Editing a nanobody against a helix-turn-helix protein

The target is a helix-turn-helix protein from Hyphomicrobiales, possibly a single domain of it.

Target sequence: MKLTQWRLTQIKTLTECAALFGLASARTYQRYETGETRADADLVEVIARRTDGQVTATDMHDTRLDWLKVNRPEKFPEAAE

Starting nanobody, numbered sequentially along the chain: EVQLQASGGGLVQAGGSLRLSCAASGSIGAFRLWAWYRQSPGKERELVAKSYGTKTRYADSVKGRFTISNDAAKNTVDLQMNSLKPEDTAVYYCNAEVLRSRRGILTVDDVWGQGTQVTVSS

In silico complex, binder last:
């Protein structure tokens, strides 16, 4: 499942998730949750482990890809035609 | 933008009760999650209680003594604190996740109120 969905089902704040995943702030965590910042392999592994496999590497990739398609459409020129 | 104003703090003797209130103003969004945090001197800020719709969660140290409630019509959240102990002495902060649309993108804003001092004397 997507990270946002997982967080809401756990009824966790942004601050709680920042602490859970070893991130410096709620805002830093939120950028990963929305896909604004790409989560690297080490963070993806931490997220997968601490969500008991419910948030997968594919989930993190799809979140980043969706953000890029909305916010950086020039990276996808066939879709922009 | 959304502003949160916390109130109801004060001095109370051990075993007493206080009710904190947090009111939102300037709101242009929907509130997803309300929380109360507290911070004692020399300690990190800790979660006390959280509310999402009708669901609530509490820190173990306050469970059974504190009750969080929200009023969606008034955009307020309260914390009823009963059976207060000296270790409950802290600055209490309210926090909200506000759902907002920016440039057609739905985002969550993390909003904090100013603290209100709670002092529990023995």
């Amino acid at each position: 499942m997507k990270l946002t969905q997982w967080r809401l089902t756990q009824i966790k704040t942004l601050t709680e998730c920042a602490a859970l995943f070893g991130l410096a702030s709620a805002r830093t965590y939120q950028r990963y949750e929305t896909g604004e910042t790409r989560a690297d392999a080490d963070l993806v592994e931490v997220i997968a482990r601490r969500t008991d496999g419910q948030v997968t590497a594919t989930d993190m990739h799809d979140t980043r890809l969706d953000w890029l398609k909305v916010n950086r459409p020039e990276k996808f020129p066939e879709a922009a035609e | 933008e959304v502003q949160l104003q916390a109130s109801g703090g004060g001095l109370v003797q051990a075993g007493g009760s206080l009710r904190l209130s947090c009111a939102a103003s300037g709101s242009i969004g929907a509130f997803r999650l309300w929380a109360w945090y507290r911070q004692s001197p020399g300690k990190e800020r800790e979660l006390v209680a959280k509310s999402y719709g009708t669901k609530t969660r509490y820190a173990d140290s306050v469970k059974g003594r504190f009750t969080i409630s929200n009023d969606a019509a008034k955009n307020t959240v309260d914390l009823q604190m009963n059976s207060l102990k000296p270790e409950d002495t802290a600055v209490y902060y309210c926090n909200a996740e506000v759902l907002r649309s920016r440039r057609g993108i739905l985002t969550v804003d993390d909003v904090w109120g100013q603290g209100t001092q709670v002092t529990v004397s023995s």

Every structure and outcome here is a computed prediction, with no experimental measurement behind it.

Trial 1 makes the nanobody edits R57Y and E97W. Compared with the starting design, the first reference, the variant ranks lower for predicted binding. In CDR3, E97 forms a salt bridge with target R7, packs against target L14 and hydrogen-bonds to its backbone, while R57 in CDR2 only grazes target I11. Tryptophan cannot supply the negative charge, a plausible cause, although the variant has no reliable pose to inspect.

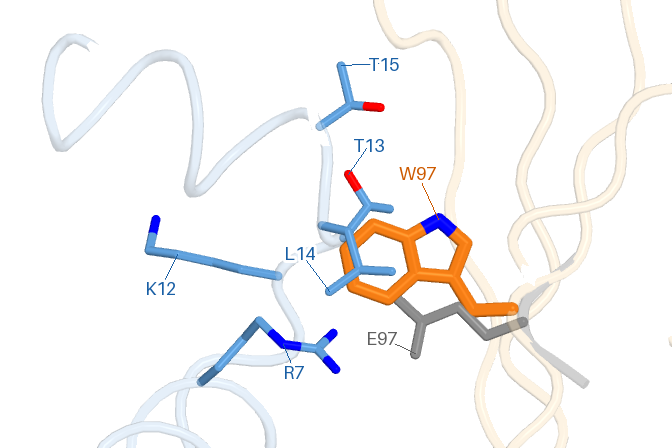
E97W overlaid on the reference pose near target R7 and L14, with the old side chain gray, the new one orange and target residues blue. Only one of the repeated predictions is pictured each time, with dashes for its possible hydrogen bonds; some don't hold up in repeat predictions, and the text doesn't count them.

Trial 2 combines L33A, K50L and R57L. Following these edits, the complex is predicted to be less stable, and its arrangement is uncertain. In the reference, L33 in CDR1 rests against target T13, while K50 in CDR2 pairs with target E16 and hydrogen-bonds to the backbone of target I11. Alanine shortens the first side chain, and leucine can make neither of the lysine's polar bonds.

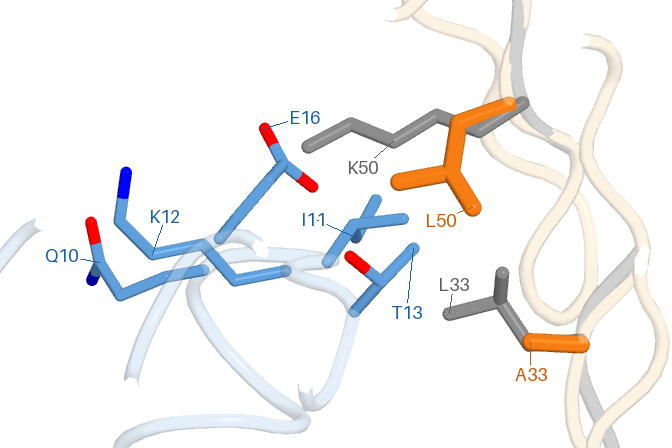
K50L and L33A overlaid on the reference pose near target I11, T13 and E16.

Trial 3 models V98I and L99V in CDR3, and the pair appears to enhance binding greatly. Neither position touches the target consistently before or after, so contacts do not explain the gain. An effect on the loop's shape is one possibility. Both edits carry forward into the new reference.

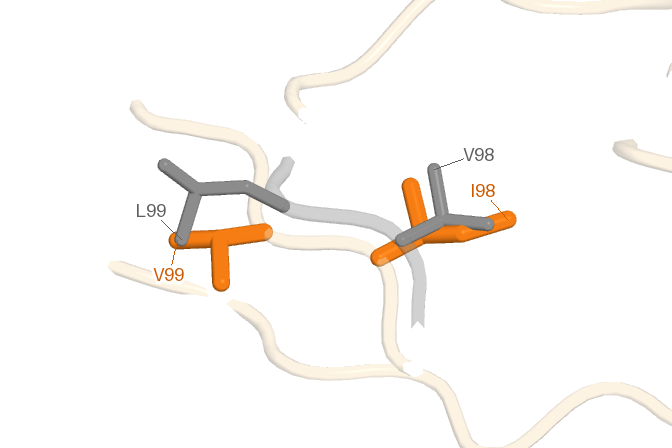
L99V and V98I, with no target residue near enough to draw.

Trial 4 brings Y52N, N95F and I105V, which are expected to impair binding. In CDR2, N52 trades the tyrosine's packing on target L8 for a hydrogen bond to that residue's backbone and contact with target I11. F95 settles against target T13, and V105 loses a faint contact with target V70. Meanwhile, nanobody L33 moves from T13 to L8 and I11, framework Y37 loses its hydrogen bond to T13, and K50 loses its salt bridge. The new contacts apparently do not compensate, so the reference stays.

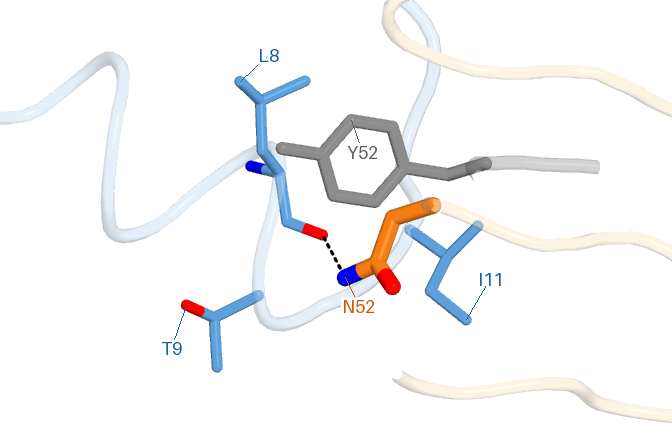
Y52N beside target L8, T9 and I11.

Trial 5, the R32K, Y52W and E97I variant, is dropped, with much weaker predicted binding. No dependable pose emerges. In the reference, R32 in CDR1 and Y52 both lie against target L8, with R32 also near the like charge of target R7. Lysine keeps that charge while isoleucine removes the acid that pairs with R7, which may leave repulsion without the offsetting attraction.

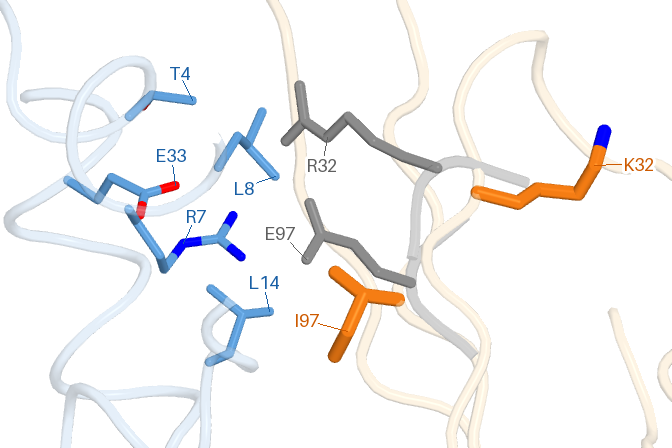
E97I and R32K overlaid on the reference pose near target R7, L8 and L14.

Trial 6 introduces K50R, R57S and E97M. Against the reference, this variant ranks far lower for predicted binding. The nanobody shifts, and the salt bridges to target E16 and R7 both disappear. R50 still leans on target I11 but lacks the lysine's backbone hydrogen bond, S57 hardly reaches I11, and M97 only brushes target L8. New packing appears elsewhere, but hydrogen bonds to target T13 and Q30 are lost. Keeping a positive charge at position 50 does not preserve its contacts in this combination.

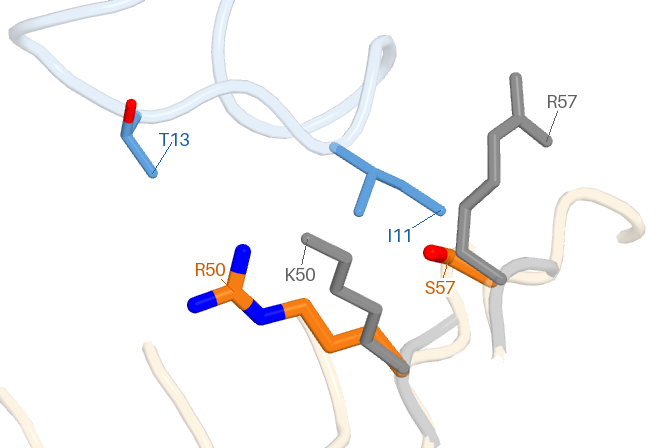
K50R and R57S near target I11 and T13, with the earlier nanobody overlaid on the new pose.

Trial 7 makes R32Y, L33S and V108T. With these edits, the modelled complex is much less stable and has no well-defined pose. Serine replaces the leucine covering target T13 with a small polar group, and tyrosine changes the shape presented to target L8. In CDR3, V108 bonds to target Q30 through its backbone, which threonine could do too, so that bond offers no obvious explanation.

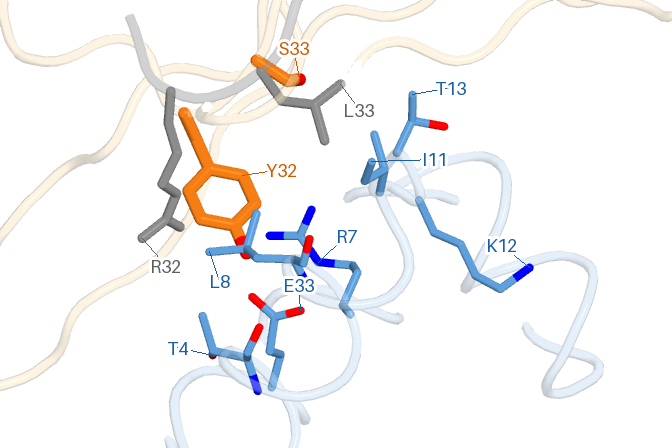
R32Y and L33S overlaid on the reference pose near target R7, L8 and T13.

Trial 8 models R32W, R57I and V108N, which appear to impair binding severely. The edits put a bulky ring where R32 meets target L8, a shorter branched chain where R57 meets target I11, and a polar amide at position 108. With the nanobody's placement unresolved, the cost cannot be assigned to any one of them.

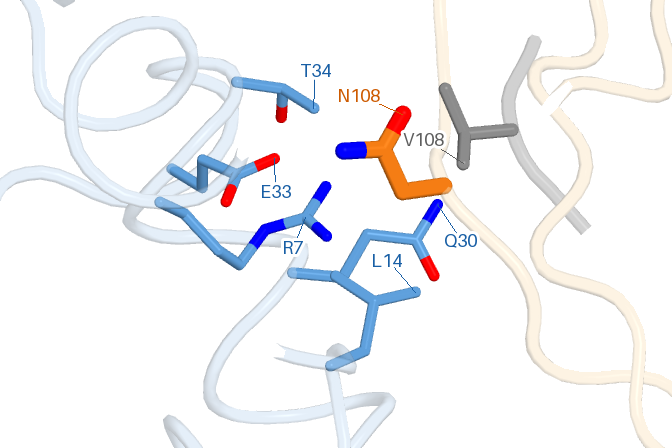
V108N overlaid on the reference pose near target L14, Q30 and T34.

Trial 9 combines L33D, K50Y and V108S, and is expected to weaken binding sharply. Again the docking is uncertain. Aspartate puts a charge where leucine packs against target T13, and tyrosine removes the positive partner of target E16. Either could disrupt the hold on this part of the target.

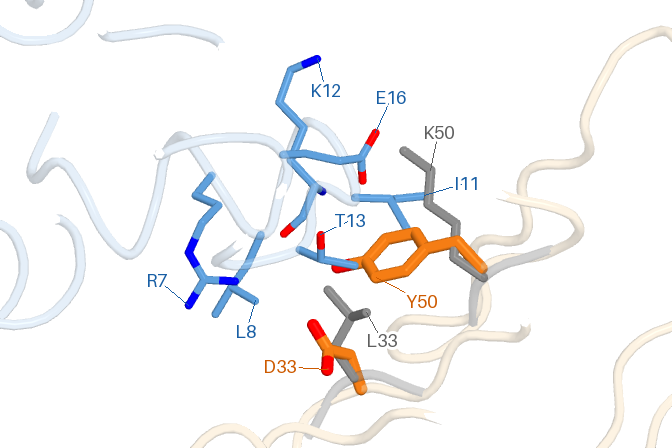
K50Y and L33D overlaid on the reference pose near target I11, T13 and E16.

Trial 10, the L33F and K50M variant, is set aside as a far poorer predicted binder. It yields no trustworthy pose. Phenylalanine stays hydrophobic but is bulkier than the leucine beside target T13. Methionine resembles lysine's hydrocarbon stem without the amino group that bonds to target I11 and E16. Hydrophobic character alone seems insufficient for this pair of positions.

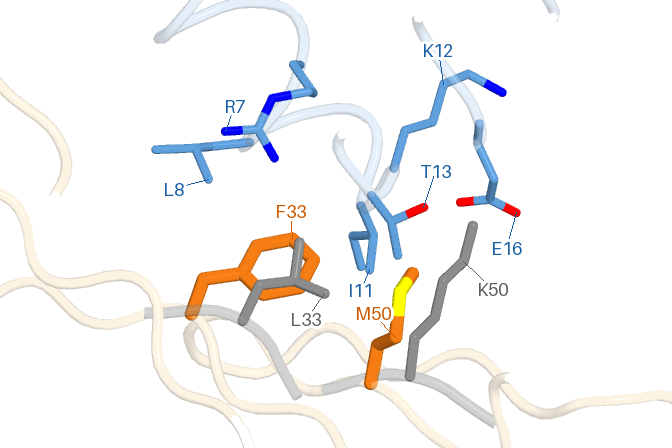
K50M and L33F with target I11, T13 and E16.

Trial 11 introduces R32L, K50N and V108Y. Measured against the reference in the model, the variant ranks far lower for binding, and its position on the target is unclear. Asparagine can donate a hydrogen bond, but it is shorter than lysine and cannot form the salt bridge with target E16. The altered side chains near target L8 and Q30 may also contribute.

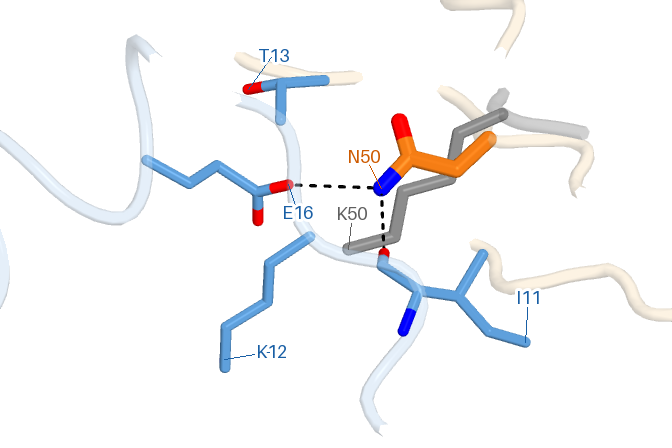
K50N with target I11, K12, T13 and E16.

Trial 12 makes F31E in CDR1, with R102V and I105A in CDR3. Following these edits, the complex is predicted to be much more stable. A105 packs against target V70, which the larger isoleucine only skimmed. V102 and E31, at positions that had no consistent contact, lightly touch target V70 and L8 respectively. Nanobody V99 now meets target T4, and V108 meets target L14 and T34, although Y37 loses its hydrogen bond to target T13. Smaller side chains may let CDR3 sit closer to the target's helices, but no edit is tested alone. All three enter the reference.

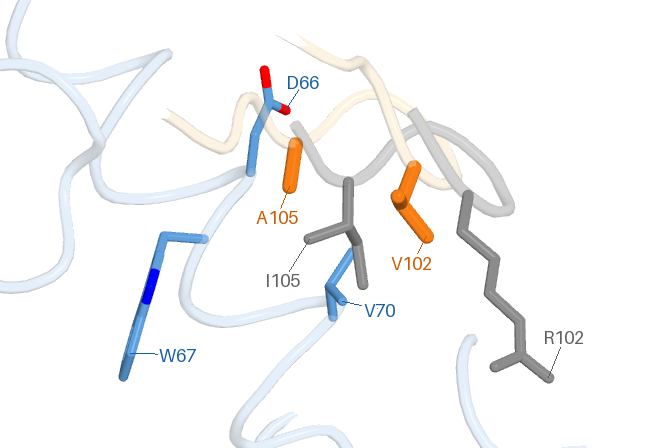
I105A and R102V near target D66, W67 and V70, with the earlier nanobody overlaid on the new pose.

Trial 13 models G29S, T54D and V108I, which appear to leave binding about the same. Positions 29 and 54 make no lasting target contact in either form. I108 keeps the valine's contacts and extends its packing to target Q30 and E33, while nanobody E31 rests more firmly on target L8. The extra contact brings no clear net gain, and the reference is unchanged.

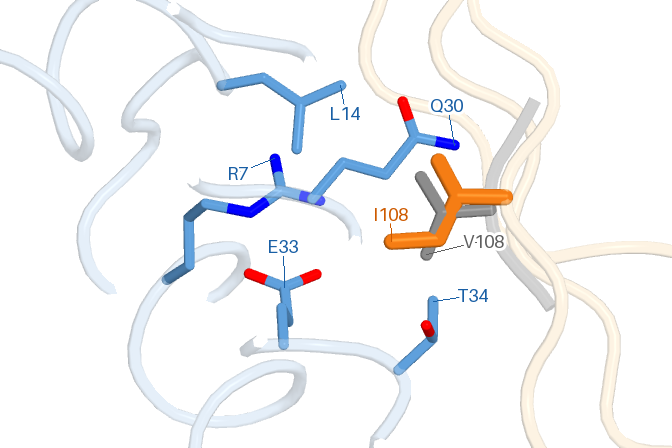
V108I among target L14, Q30, E33 and T34.

Trial 14 combines R32I, R57E and V108I, which are expected to improve binding. I108 packs as it does in trial 13. Position 32 has no steady contact before or after, and E57 only brushes target Q10 and I11, where the arginine packed on I11. Since V108I brings no gain with its earlier partners, the arginine replacements may matter, perhaps by reducing positive charge near target R7 and K12. The contacts do not settle this. All three edits carry forward.

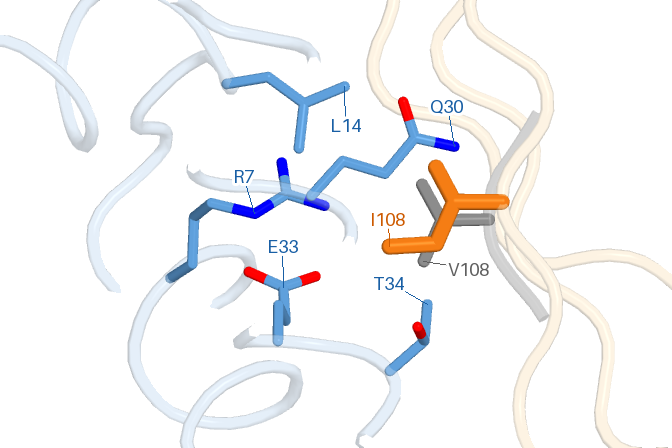
V108I beside target R7, L14, Q30, E33 and T34.

Trial 15, the L33W and Y52Q variant, is discarded, with far weaker predicted binding. In the reference, L33 packs against both I11 and T13 in a target loop. The larger W33 contacts target L8 instead, while Q52 gives up the tyrosine's hold on L8. Nanobody E97, V99 and I108 lose packing on target T13, T4 and E33 respectively. Y37 regains its hydrogen bond and L47 reaches target E16, apparently too little to make up the loss.

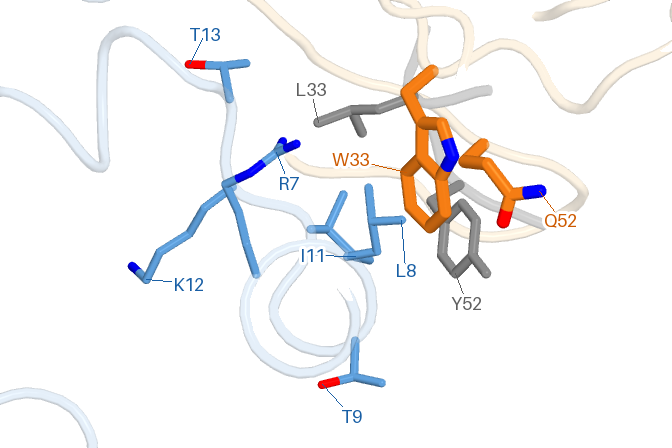
L33W and Y52Q near target L8, I11 and T13.

Trial 16 introduces V99E, R103F and I108E, all in CDR3. Relative to the reference, the variant ranks far lower for predicted binding. Both glutamates form salt bridges with target R7, but both also sit near the negative charge of target E33. E108 loses the isoleucine's packing on target L14, and F103 has less contact with target V70 than the arginine had. Repulsion and lost packing plausibly outweigh the new charge pairs.

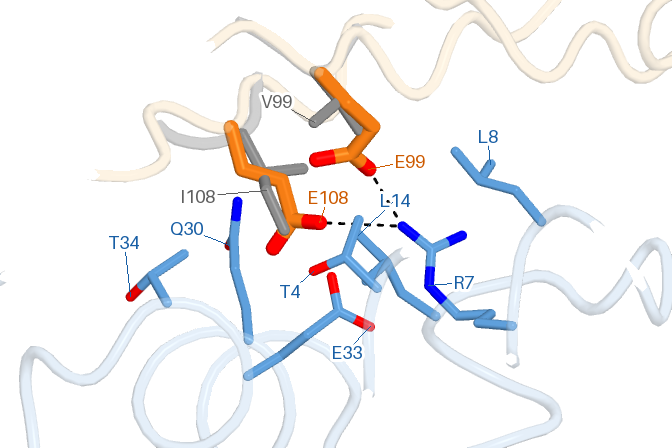
I108E and V99E near target R7, L14 and E33.

Trial 17 makes L33K and G104S. After these edits, the modelled complex is much less stable. K33 keeps contact with target I11 and reaches target L8, but leaves target T13, as does nanobody E97. Firmer contact between S104 and target D66, and between V99 and L8, does not rescue the variant. A long, charged side chain seems a poor substitute for leucine here, though losing glycine's flexibility could also hurt.

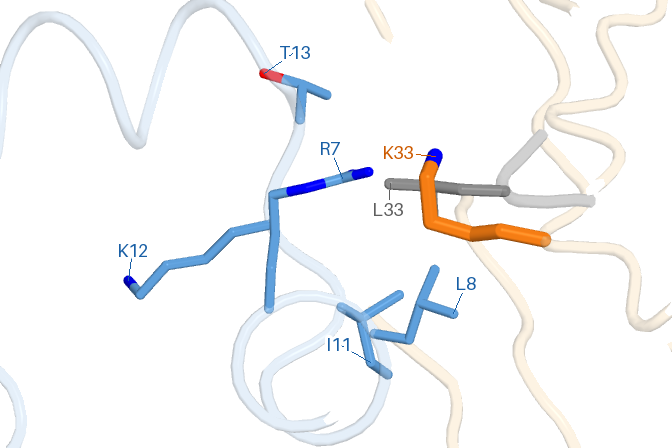
L33K near target R7, L8, I11 and T13.

Trial 18 models L33R and S51Q, which appear to weaken binding greatly. Like tryptophan, R33 leaves target I11 and T13 for L8, while Q51 in CDR2 loses a slight contact with I11. Nanobody Y52 moves from L8 to I11, and packing by E97 on target T13 and V99 on target T4 disappears. The Y37 hydrogen bond again returns in a poorer design, suggesting that it matters less than the surrounding fit.

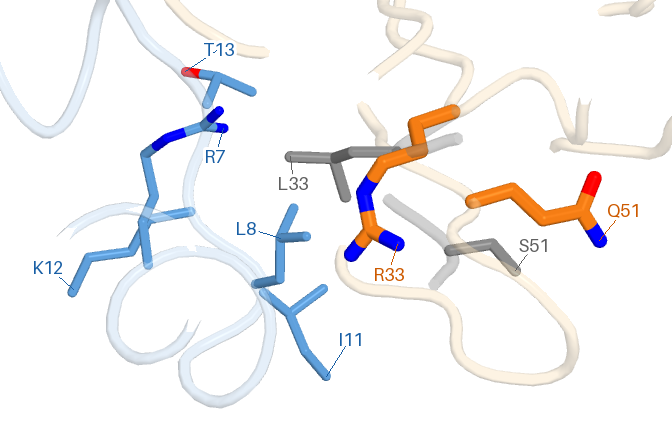
L33R and S51Q near target L8, I11 and T13.

Trial 19 combines L33A, Y52K and I108F, and is expected to impair binding heavily. No credible pose is found. Alanine offers less surface to target I11 and T13, lysine replaces the aromatic ring on target L8, and phenylalanine may crowd the site between target L14 and T34. The reference stays.

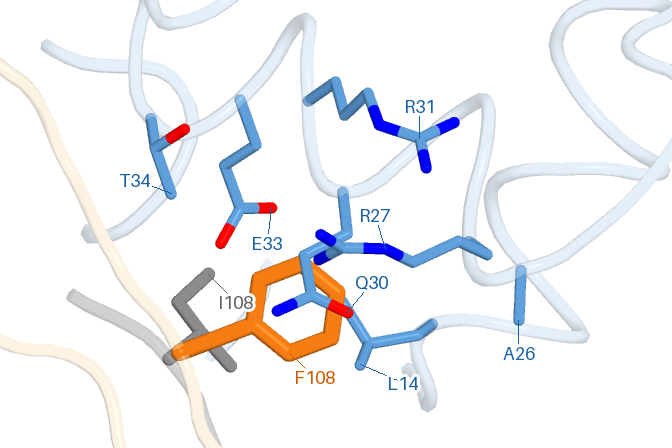
I108F overlaid on the reference pose near target L14, Q30, E33 and T34.

The best design overall is the trial 14 variant, carrying F31E, R32I, R57E, V98I, L99V, R102V, I105A and V108I. It ranks far above the start for predicted binding, and its interface is modelled with confidence.

Final sequence: EVQLQASGGGLVQAGGSLRLSCAASGSIGAEILWAWYRQSPGKERELVAKSYGTKTEYADSVKGRFTISNDAAKNTVDLQMNSLKPEDTAVYYCNAEIVRSVRGALTIDDVWGQGTQVTVSS

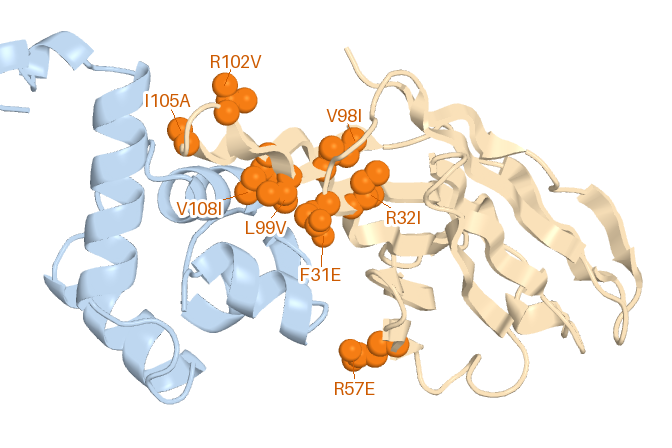
The whole final complex, with the target pale blue, the nanobody pale orange and side chains that differ from the start shown as orange spheres.

For this target, the predictions favor keeping nanobody K50 paired with target E16 and E97 paired with target R7, where they also hydrogen-bond to the backbone of target I11 and L14 respectively. They favor a medium-sized hydrophobic side chain, L33, against target I11 and T13, and the aromatic Y52 against target L8. Every variant replacing one of these four fares worse, though always alongside other edits. Nanobody K55 adds packing on I11 and a hydrogen bond to the backbone of target T9.

In CDR3, the predictions favor compact nonpolar side chains: V99 with L106 on target T4, A105 beside R103 on target V70, and valine or isoleucine at position 108. That residue packs on target L14 and T34 while its backbone bonds to target Q30, and nanobody D110 also rests on L14. The changes to avoid are smaller, bulkier or charged replacements for L33, polar or aromatic residues at position 108, and added acids that reach target R7 at the price of approaching target E33.